# Nanobody designs against YabP

The target is sporulation protein YabP from Halolactibacillus.

Target sequence: MLENYPVDLHEQKEHSMTILNRTFVKMVGVTDVESFDSTTFLLNTVKGHCFIKGENLQLKTLDLNARLIEVEGLIIDVSYMDHQQKKSWFSQYFK

Starting nanobody, numbered sequentially along the chain: QVQLQESGGGLVQPGGSLRLSCAASGTIIRENVMGWYRQAPGKERELVASINKNGEVLYAESVEGRFTISRDNVKNTLYLQMNSLKPEDTAMYYCRDRYSGSWGQGTQVTVSS

Predicted structure:
């Protein structure tokens, strides 16, 4: 737990992520789910788009009032997308 | 171009039910990630329910167990069955096609005694 990070307690703009044993991810600061299936989740977060790649991914919790998502499954990759990466991913995934 | 038209909103008492429809043209609902979003006054638009190409669904925790997203691929129409409605569900409800990023015009749901 990284509780010594500076935070703005009056604004709910924090983004954080915990990965346990590569079989569970808890992410805070999630504002939308752009796309999902058993191998991918594309998430909007307060700090940008985040891509989760894995196998047998299942949504366990989606609480957008708390900006919280929890996903179980084998976690292979978690990455953030800049503008160019997002455009390339959209072209390949949505054609 | 993609056109999405929501309908089925209205005024309903707490505990009541409504079924929203989103008729789509210019896109094929079965082939896209589709979603229902809502926006209450003074709040940001938030995802309520989504369905992907494989028919897998997800729900916001606040509506899970009460709302059901579905689609009719023959009619190219997305649905949201809303049961056990609460005053907190009052909002403008929007259909969204994630592929095009298009939004419908919205349909108002008001839950009030």
């Amino acid at each position: 737990m990284l509780e010594n990070y500076p935070v703005d307690l009056h604004e709910q703009k924090e983004h954080s992520m915990t990965i346990l044993n590569r079989t569970f991810v808890k992410m805070v600061g999630v504002t939308d789910v752009e796309s999902f299936d058993s191998t991918t989740f594309l998430l909007n977060t307060v700090k940008g788009h985040c891509f989760i790649k894995g196998e047998n991914l299942q949504l366990k919790t989606l609480d957008l009032n708390a900006r919280l998502i929890e996903v179980e499954g084998l976690i292979i990759d978690v990455s953030y997308m800049d503008h160019q990466q997002k455009k390339s991913w959209f072209s390949q995934y949505f054609k | 171009q993609v056109q999405l038209q929501e309908s089925g909103g209205g005024l309903v008492q707490p505990g009541g039910s409504l079924r929203l429809s989103c008729a789509a043209s210019g896109t094929i609902i079965r082939e896209n990630v589709m979603g229902w979003y809502r926006q209450a006054p003074g709040k940001e638009r938030e995802l309520v329910a989504s369905i992907n190409k494989n028919g897998e669904v997800l729900y916001a925790e606040s509506v899970e167990g009460r709302f059901t997203i579905s689609r009719d691929n023959v009619k190219n129409t997305l649905y949201l069955q809303m049961n056990s409605l609460k005053p907190e569900d009052t909002a403008m409800y929007y259909c969204r096609d994630r592929y095009s990023g298009s939004w419908g015009q919205g349909t108002q749901v008001t839950v009030s005694s």

All structures and binding outcomes here are predicted, not measured.

## 1. E56D, L58S

With E56D and L58S in CDR2, predicted affinity is far lower than for the reference (the best design so far, here the starting nanobody). Binder L58 rests on the target's hydrophobic V33, F36 and L59, while E56 only brushes target F36, D37 and S38. The mutant has no reliable binding pose, perhaps because a small, polar serine leaves that patch uncovered.

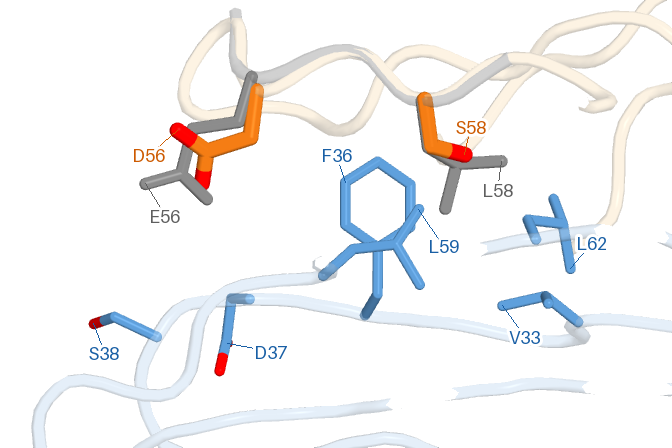
L58S and E56D near target V33, F36 and L59, laid onto the reference pose, with old side chains gray, new ones orange and target residues blue. In every panel, a dashed line is a polar contact in that particular model; the description keeps to bonds found in a majority of the models.

## 2. L58Y, Y99V

L58Y and Y99V greatly reduce predicted binding. In the reference, CDR3's Y99 lies against target F94 and K95 and hydrogen-bonds to the F94 backbone. Valine lacks that reach, and tyrosine may be too bulky at binder position 58. Either could explain why the pose becomes uncertain.

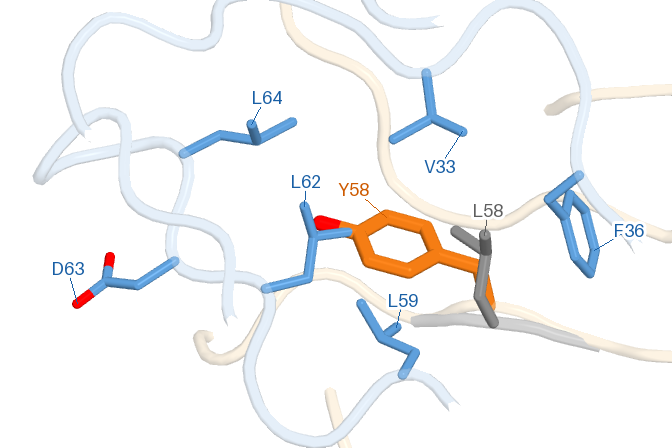
L58Y near target V33, F36 and L59, laid onto the reference pose.

## 3. N52Q, E56Y

The predicted effect of N52Q and E56Y is strongly negative. CDR2's N52 touches target F36 and hydrogen-bonds to its backbone. Glutamine keeps the amide but may overshoot, while tyrosine adds bulk nearby. No dependable pose remains.

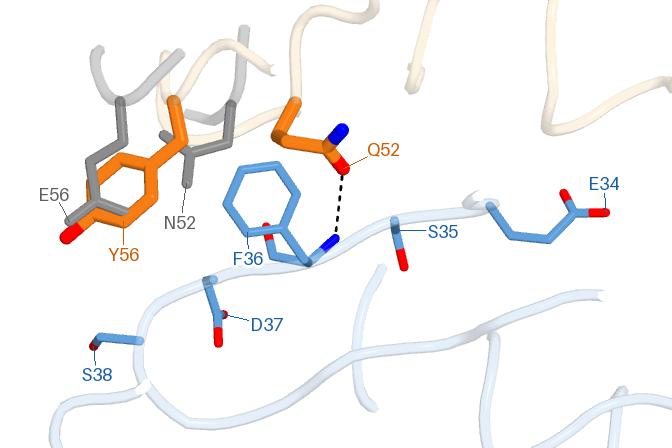
N52Q and E56Y near target F36, D37 and S38.

## 4. E31D, V57T, R98K

E31D, V57T and R98K give higher predicted affinity, and this design becomes the reference. In CDR3, R98 forms a salt bridge with target E34. K98 loses it but still lies along E34 and gains a hydrogen bond to the target's V33 backbone. Binder position 31 stays out of steady contact and 57 still grazes target F36, so lysine is a plausible, though not isolated, cause.

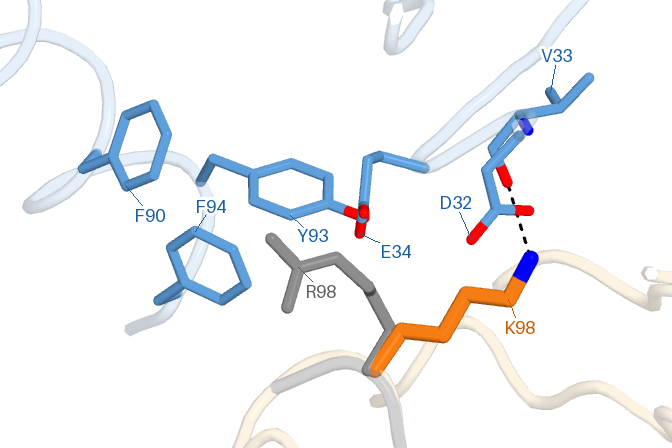
R98K near target D32, V33 and E34.

## 5. L58I, K98G, G101S

Predicted binding is much weaker with L58I, K98G and G101S, and the nanobody cannot be placed with confidence. Glycine removes the side chain that meets target V33 and E34. Isoleucine keeps binder position 58 hydrophobic, and G101 has no steady target contact to lose, so K98G is the likeliest cause.

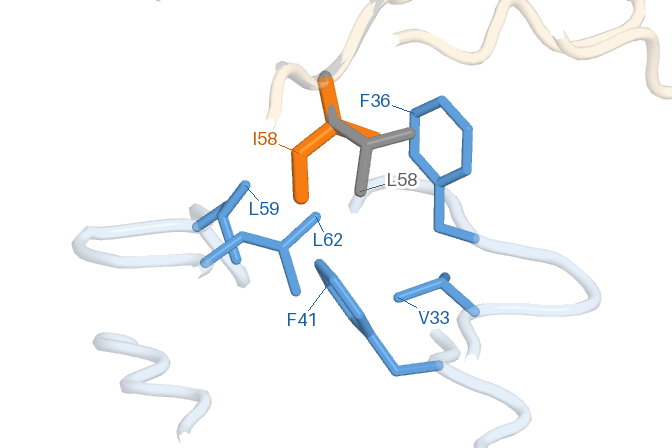
L58I near target V33, F36 and L59, laid onto the reference pose.

## 6. N52T, L58I

N52T and L58I are expected to hurt badly. Threonine is shorter than asparagine and may not reach the target's F36 backbone, while isoleucine alters the shape presented to the hydrophobic patch. With the pose unresolved, their effects cannot be separated.

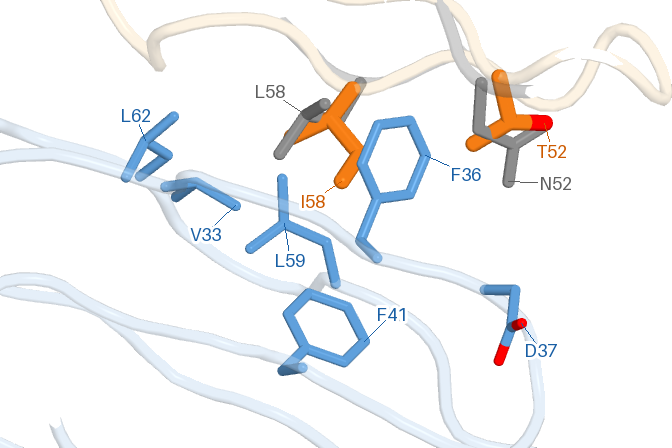
L58I and N52T near target V33, F36 and L59, laid onto the reference pose.

## 7. S50V, N52W, E56H

For S50V, N52W and E56H, predicted affinity is far lower. All three CDR2 positions border target F36, with S50 and N52 directly against it. Tryptophan replaces a compact hydrogen-bonding amide with a large ring system, which may account for the lack of a clear pose.

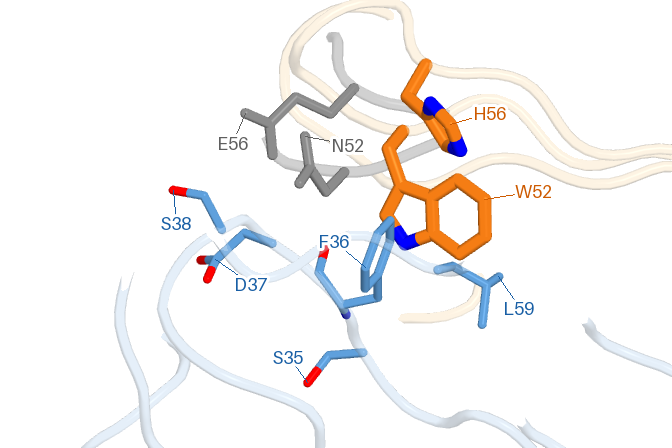
N52W and E56H near target F36, D37 and S38.

## 8. T57I, K98G

T57I with K98G sharply reduces predicted binding and leaves the pose in doubt. Binder T57 only skims target F36, whereas K98 hydrogen-bonds to the target's V33 backbone. Both glycine-98 designs fare alike, suggesting that this side chain matters.

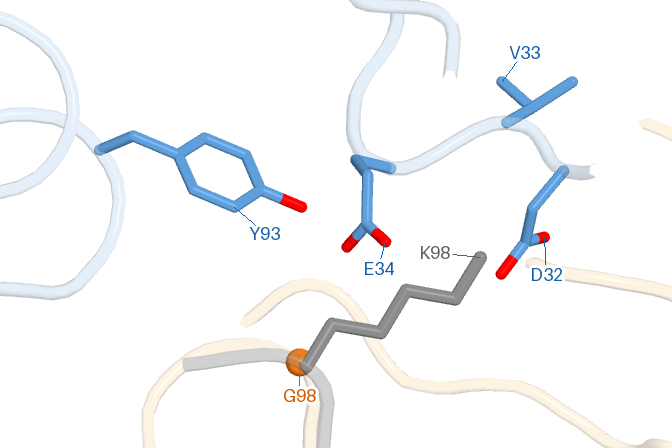
K98G near target D32, V33 and E34, laid onto the reference pose.

## 9. Y59W, K98R

Y59W and K98R make predicted binding weaker. Arginine restores the salt bridge to target E34 but loses the hydrogen bond to the target's V33 backbone. In CDR2, Y59 lightly touches target L59 and L62, and tryptophan brushes only L62. Together with design 4, this hints that lysine suits this strand better than arginine.

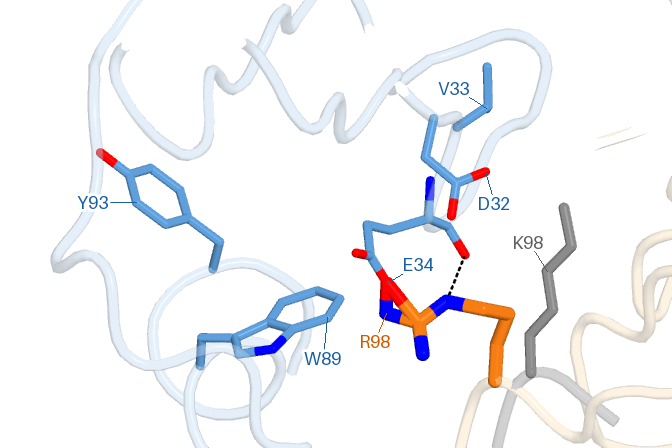
K98R near target D32, V33 and E34.

## 10. N52D, L58N, Y59F

The predicted effect of N52D, L58N and Y59F is heavily negative, with no trustworthy pose. Aspartate cannot donate a hydrogen bond as asparagine can, and it brings negative charge near target D37. N58 also offers a polar group to a hydrophobic patch. Binder Y59 has only slight contact to lose.

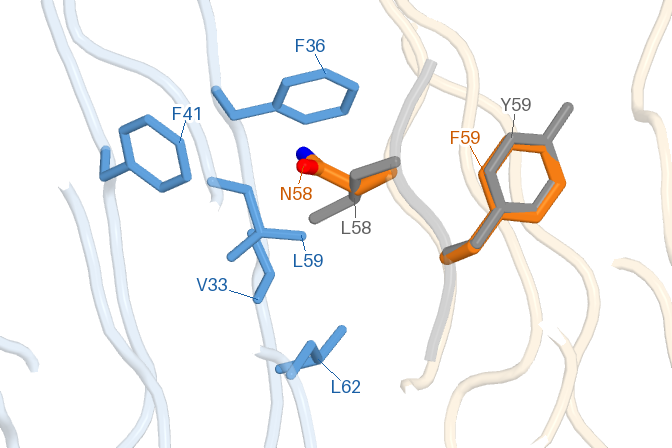
L58N and Y59F near target V33, F36 and L59, laid onto the reference pose.

## 11. E56H, K98R

Predicted affinity is much lower with E56H and K98R. The pose becomes uncertain, although the starting nanobody and design 9 both hold one with arginine. That points toward E56H, though the glutamate's faint contacts with target F36, D37 and S38 do not explain why.

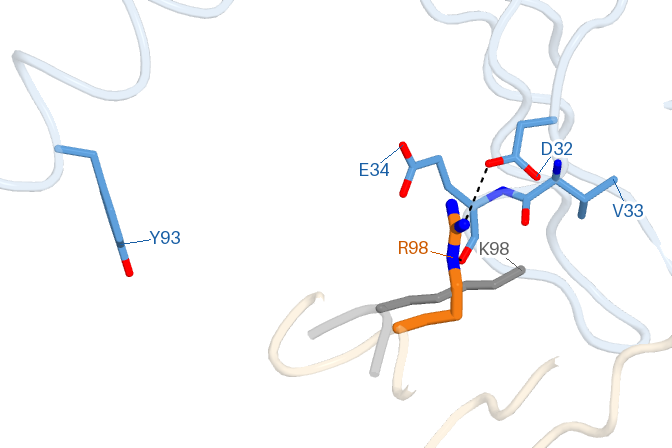
K98R near target D32, V33 and E34.

## 12. E56F, T57V

E56F and T57V are expected to hurt considerably, and no convincing pose emerges. Valine merely restores the starting residue at the edge of target F36, so E56F is the stronger suspect. Binder E56 may matter for the shape of CDR2 more than for direct contact.

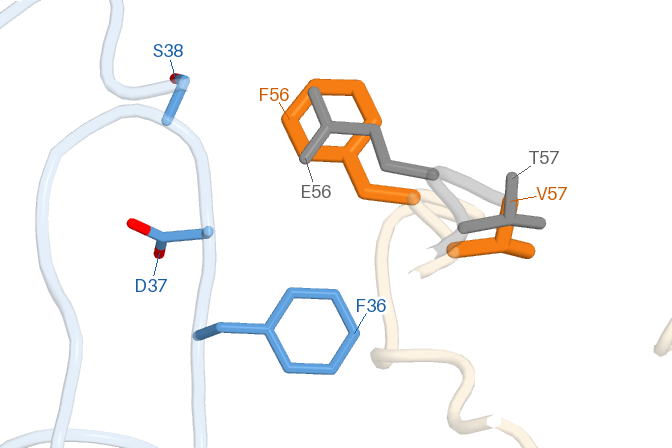
E56F and T57V near target F36, D37 and S38.

## 13. S50G, N52L

With S50G and N52L, predicted binding is far weaker and the placement unreliable. Glycine removes a side chain that touches target F36. Leucine is close to asparagine in size, but its side chain cannot hydrogen-bond to the F36 backbone.

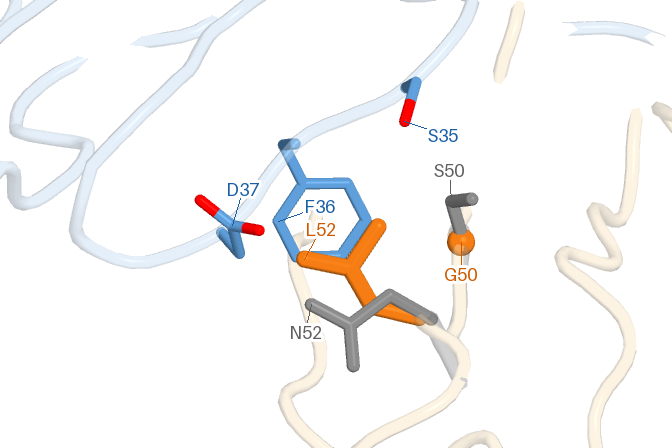
N52L and S50G near target S35, F36 and D37, laid onto the reference pose.

## 14. N52F, L58W, K98R

N52F, L58W and K98R lower predicted affinity steeply. The aromatic rings replace smaller residues that both touch target F36, probably crowding it, and phenylalanine lacks N52's hydrogen-bonding amide. The pose is too uncertain to show what arginine contributes.

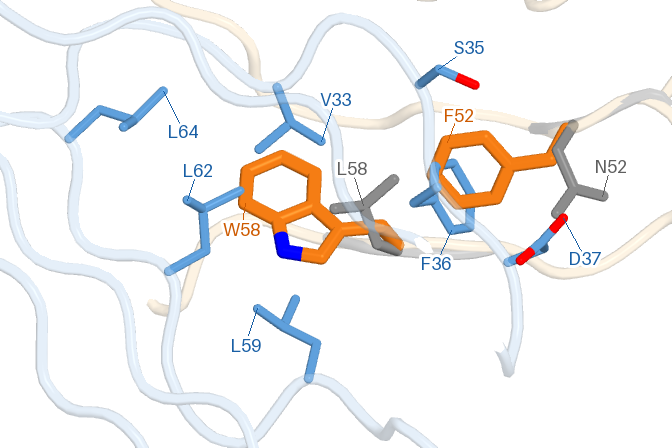
L58W and N52F near target V33, F36 and L59, laid onto the reference pose.

## 15. N52I, R96G

Predicted binding is greatly reduced by N52I and R96G. In the reference, CDR3's R96 forms salt bridges with target D32 and E34. Glycine removes that charge and isoleucine removes the amide facing target F36, so either could account for the unsettled pose.

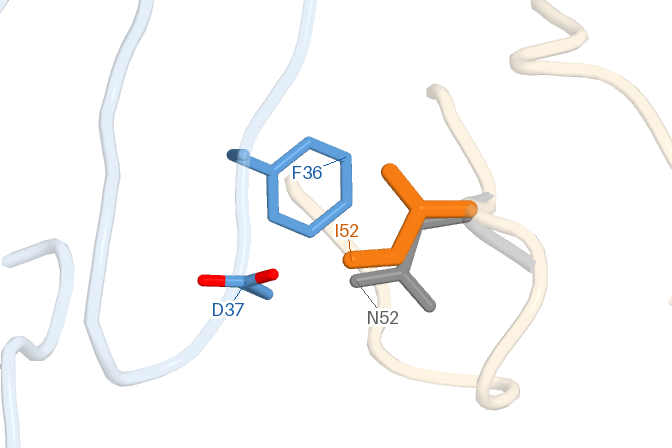
N52I near target F36 and D37, laid onto the reference pose.

## 16. I28T, L58I

I28T and L58I improve predicted binding, making this the new reference. I58 covers target V33, F36 and L59 just as leucine does, and CDR1 position 28 has no steady contact before or after, so the contacts do not explain the gain. Isoleucine evidently fits, which suggests that its companion mutations drive the losses in designs 5 and 6.

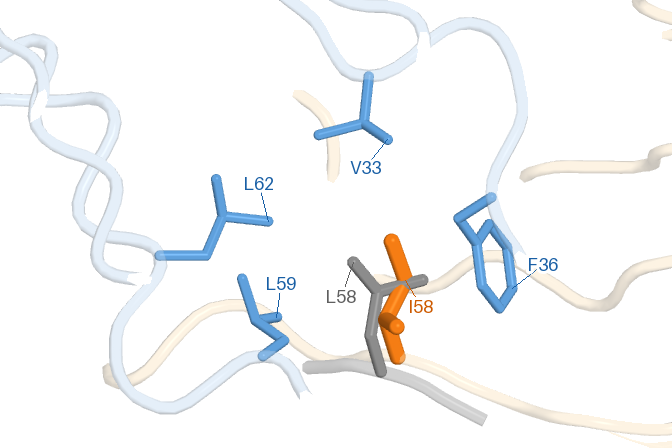
L58I near target V33, F36 and L59.

## 17. S50L, T57N

The predicted effect of S50L and T57N is positive, and both are carried forward. Binder S50 touches only target F36, whereas leucine also reaches target V33, probably covering the hydrophobic patch more fully. N57 stays at the fringe of F36. Elsewhere, binder E56 settles against F36, K98 gains salt bridges to target D32 and E34, and R96 loses its bridge to E34.

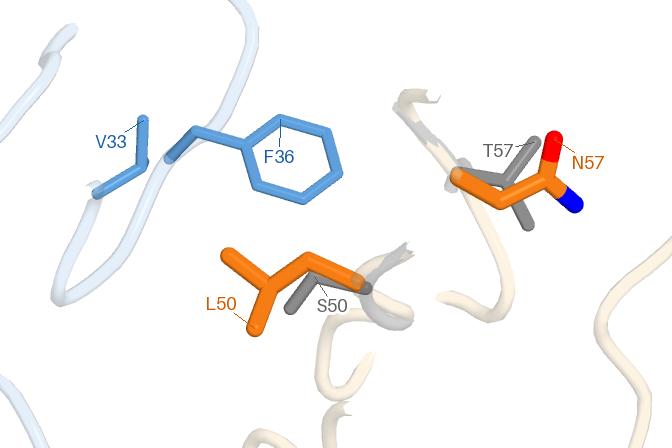
S50L and T57N near target V33 and F36.

## 18. N52A, Y99H

N52A and Y99H make predicted binding much weaker. Alanine still touches target F36 but loses the hydrogen bond to its backbone, and histidine keeps none of Y99's steady contact with target F94 and K95. A new contact between binder V33 and target S35 does not compensate.

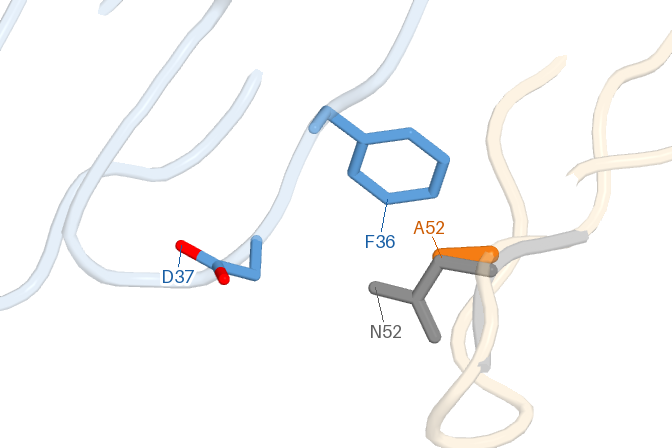
N52A near target F36 and D37.

## Final design

Design 17 is the best overall, with a confidently modelled interface and far higher predicted affinity than the start. It carries I28T, E31D, S50L, T57N, L58I and R98K.

Final sequence: QVQLQESGGGLVQPGGSLRLSCAASGTTIRDNVMGWYRQAPGKERELVALINKNGENIYAESVEGRFTISRDNVKNTLYLQMNSLKPEDTAMYYCRDKYSGSWGQGTQVTVSS

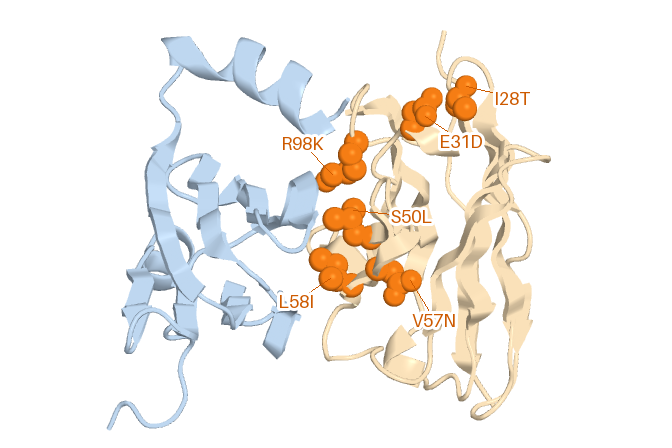
The final complex, with the target pale blue, the binder pale orange and side chains that differ from the start as orange spheres.

## What YabP wants from a binder

The predictions favor aliphatic side chains over the target's V33, F36 and L59, supplied by binder L47, L50 and I58. Beside them, N52 hydrogen-bonds to the target's F36 backbone. Every design that replaces N52 or the nearby E56 fares far worse, although always alongside other mutations.

The acidic target residues D32 and E34 suit positive charge. Binder R96 pairs with D32, and K98 reaches both as well as the target's V33 backbone. Binder Y99 lies against target F94 and K95, with K53 also touching F94.

The framework contacts are never varied. Binder Y37 hydrogen-bonds to target D32, E44 pairs with target R67, and E46 touches target L64. Binder E61 makes a backbone hydrogen bond to target L62, despite sitting near the like charge of D63.

On the binder, the predictions argue against replacing N52 or E56, putting polar or aromatic residues at 58, using glycine at 96 or 98, and shortening Y99.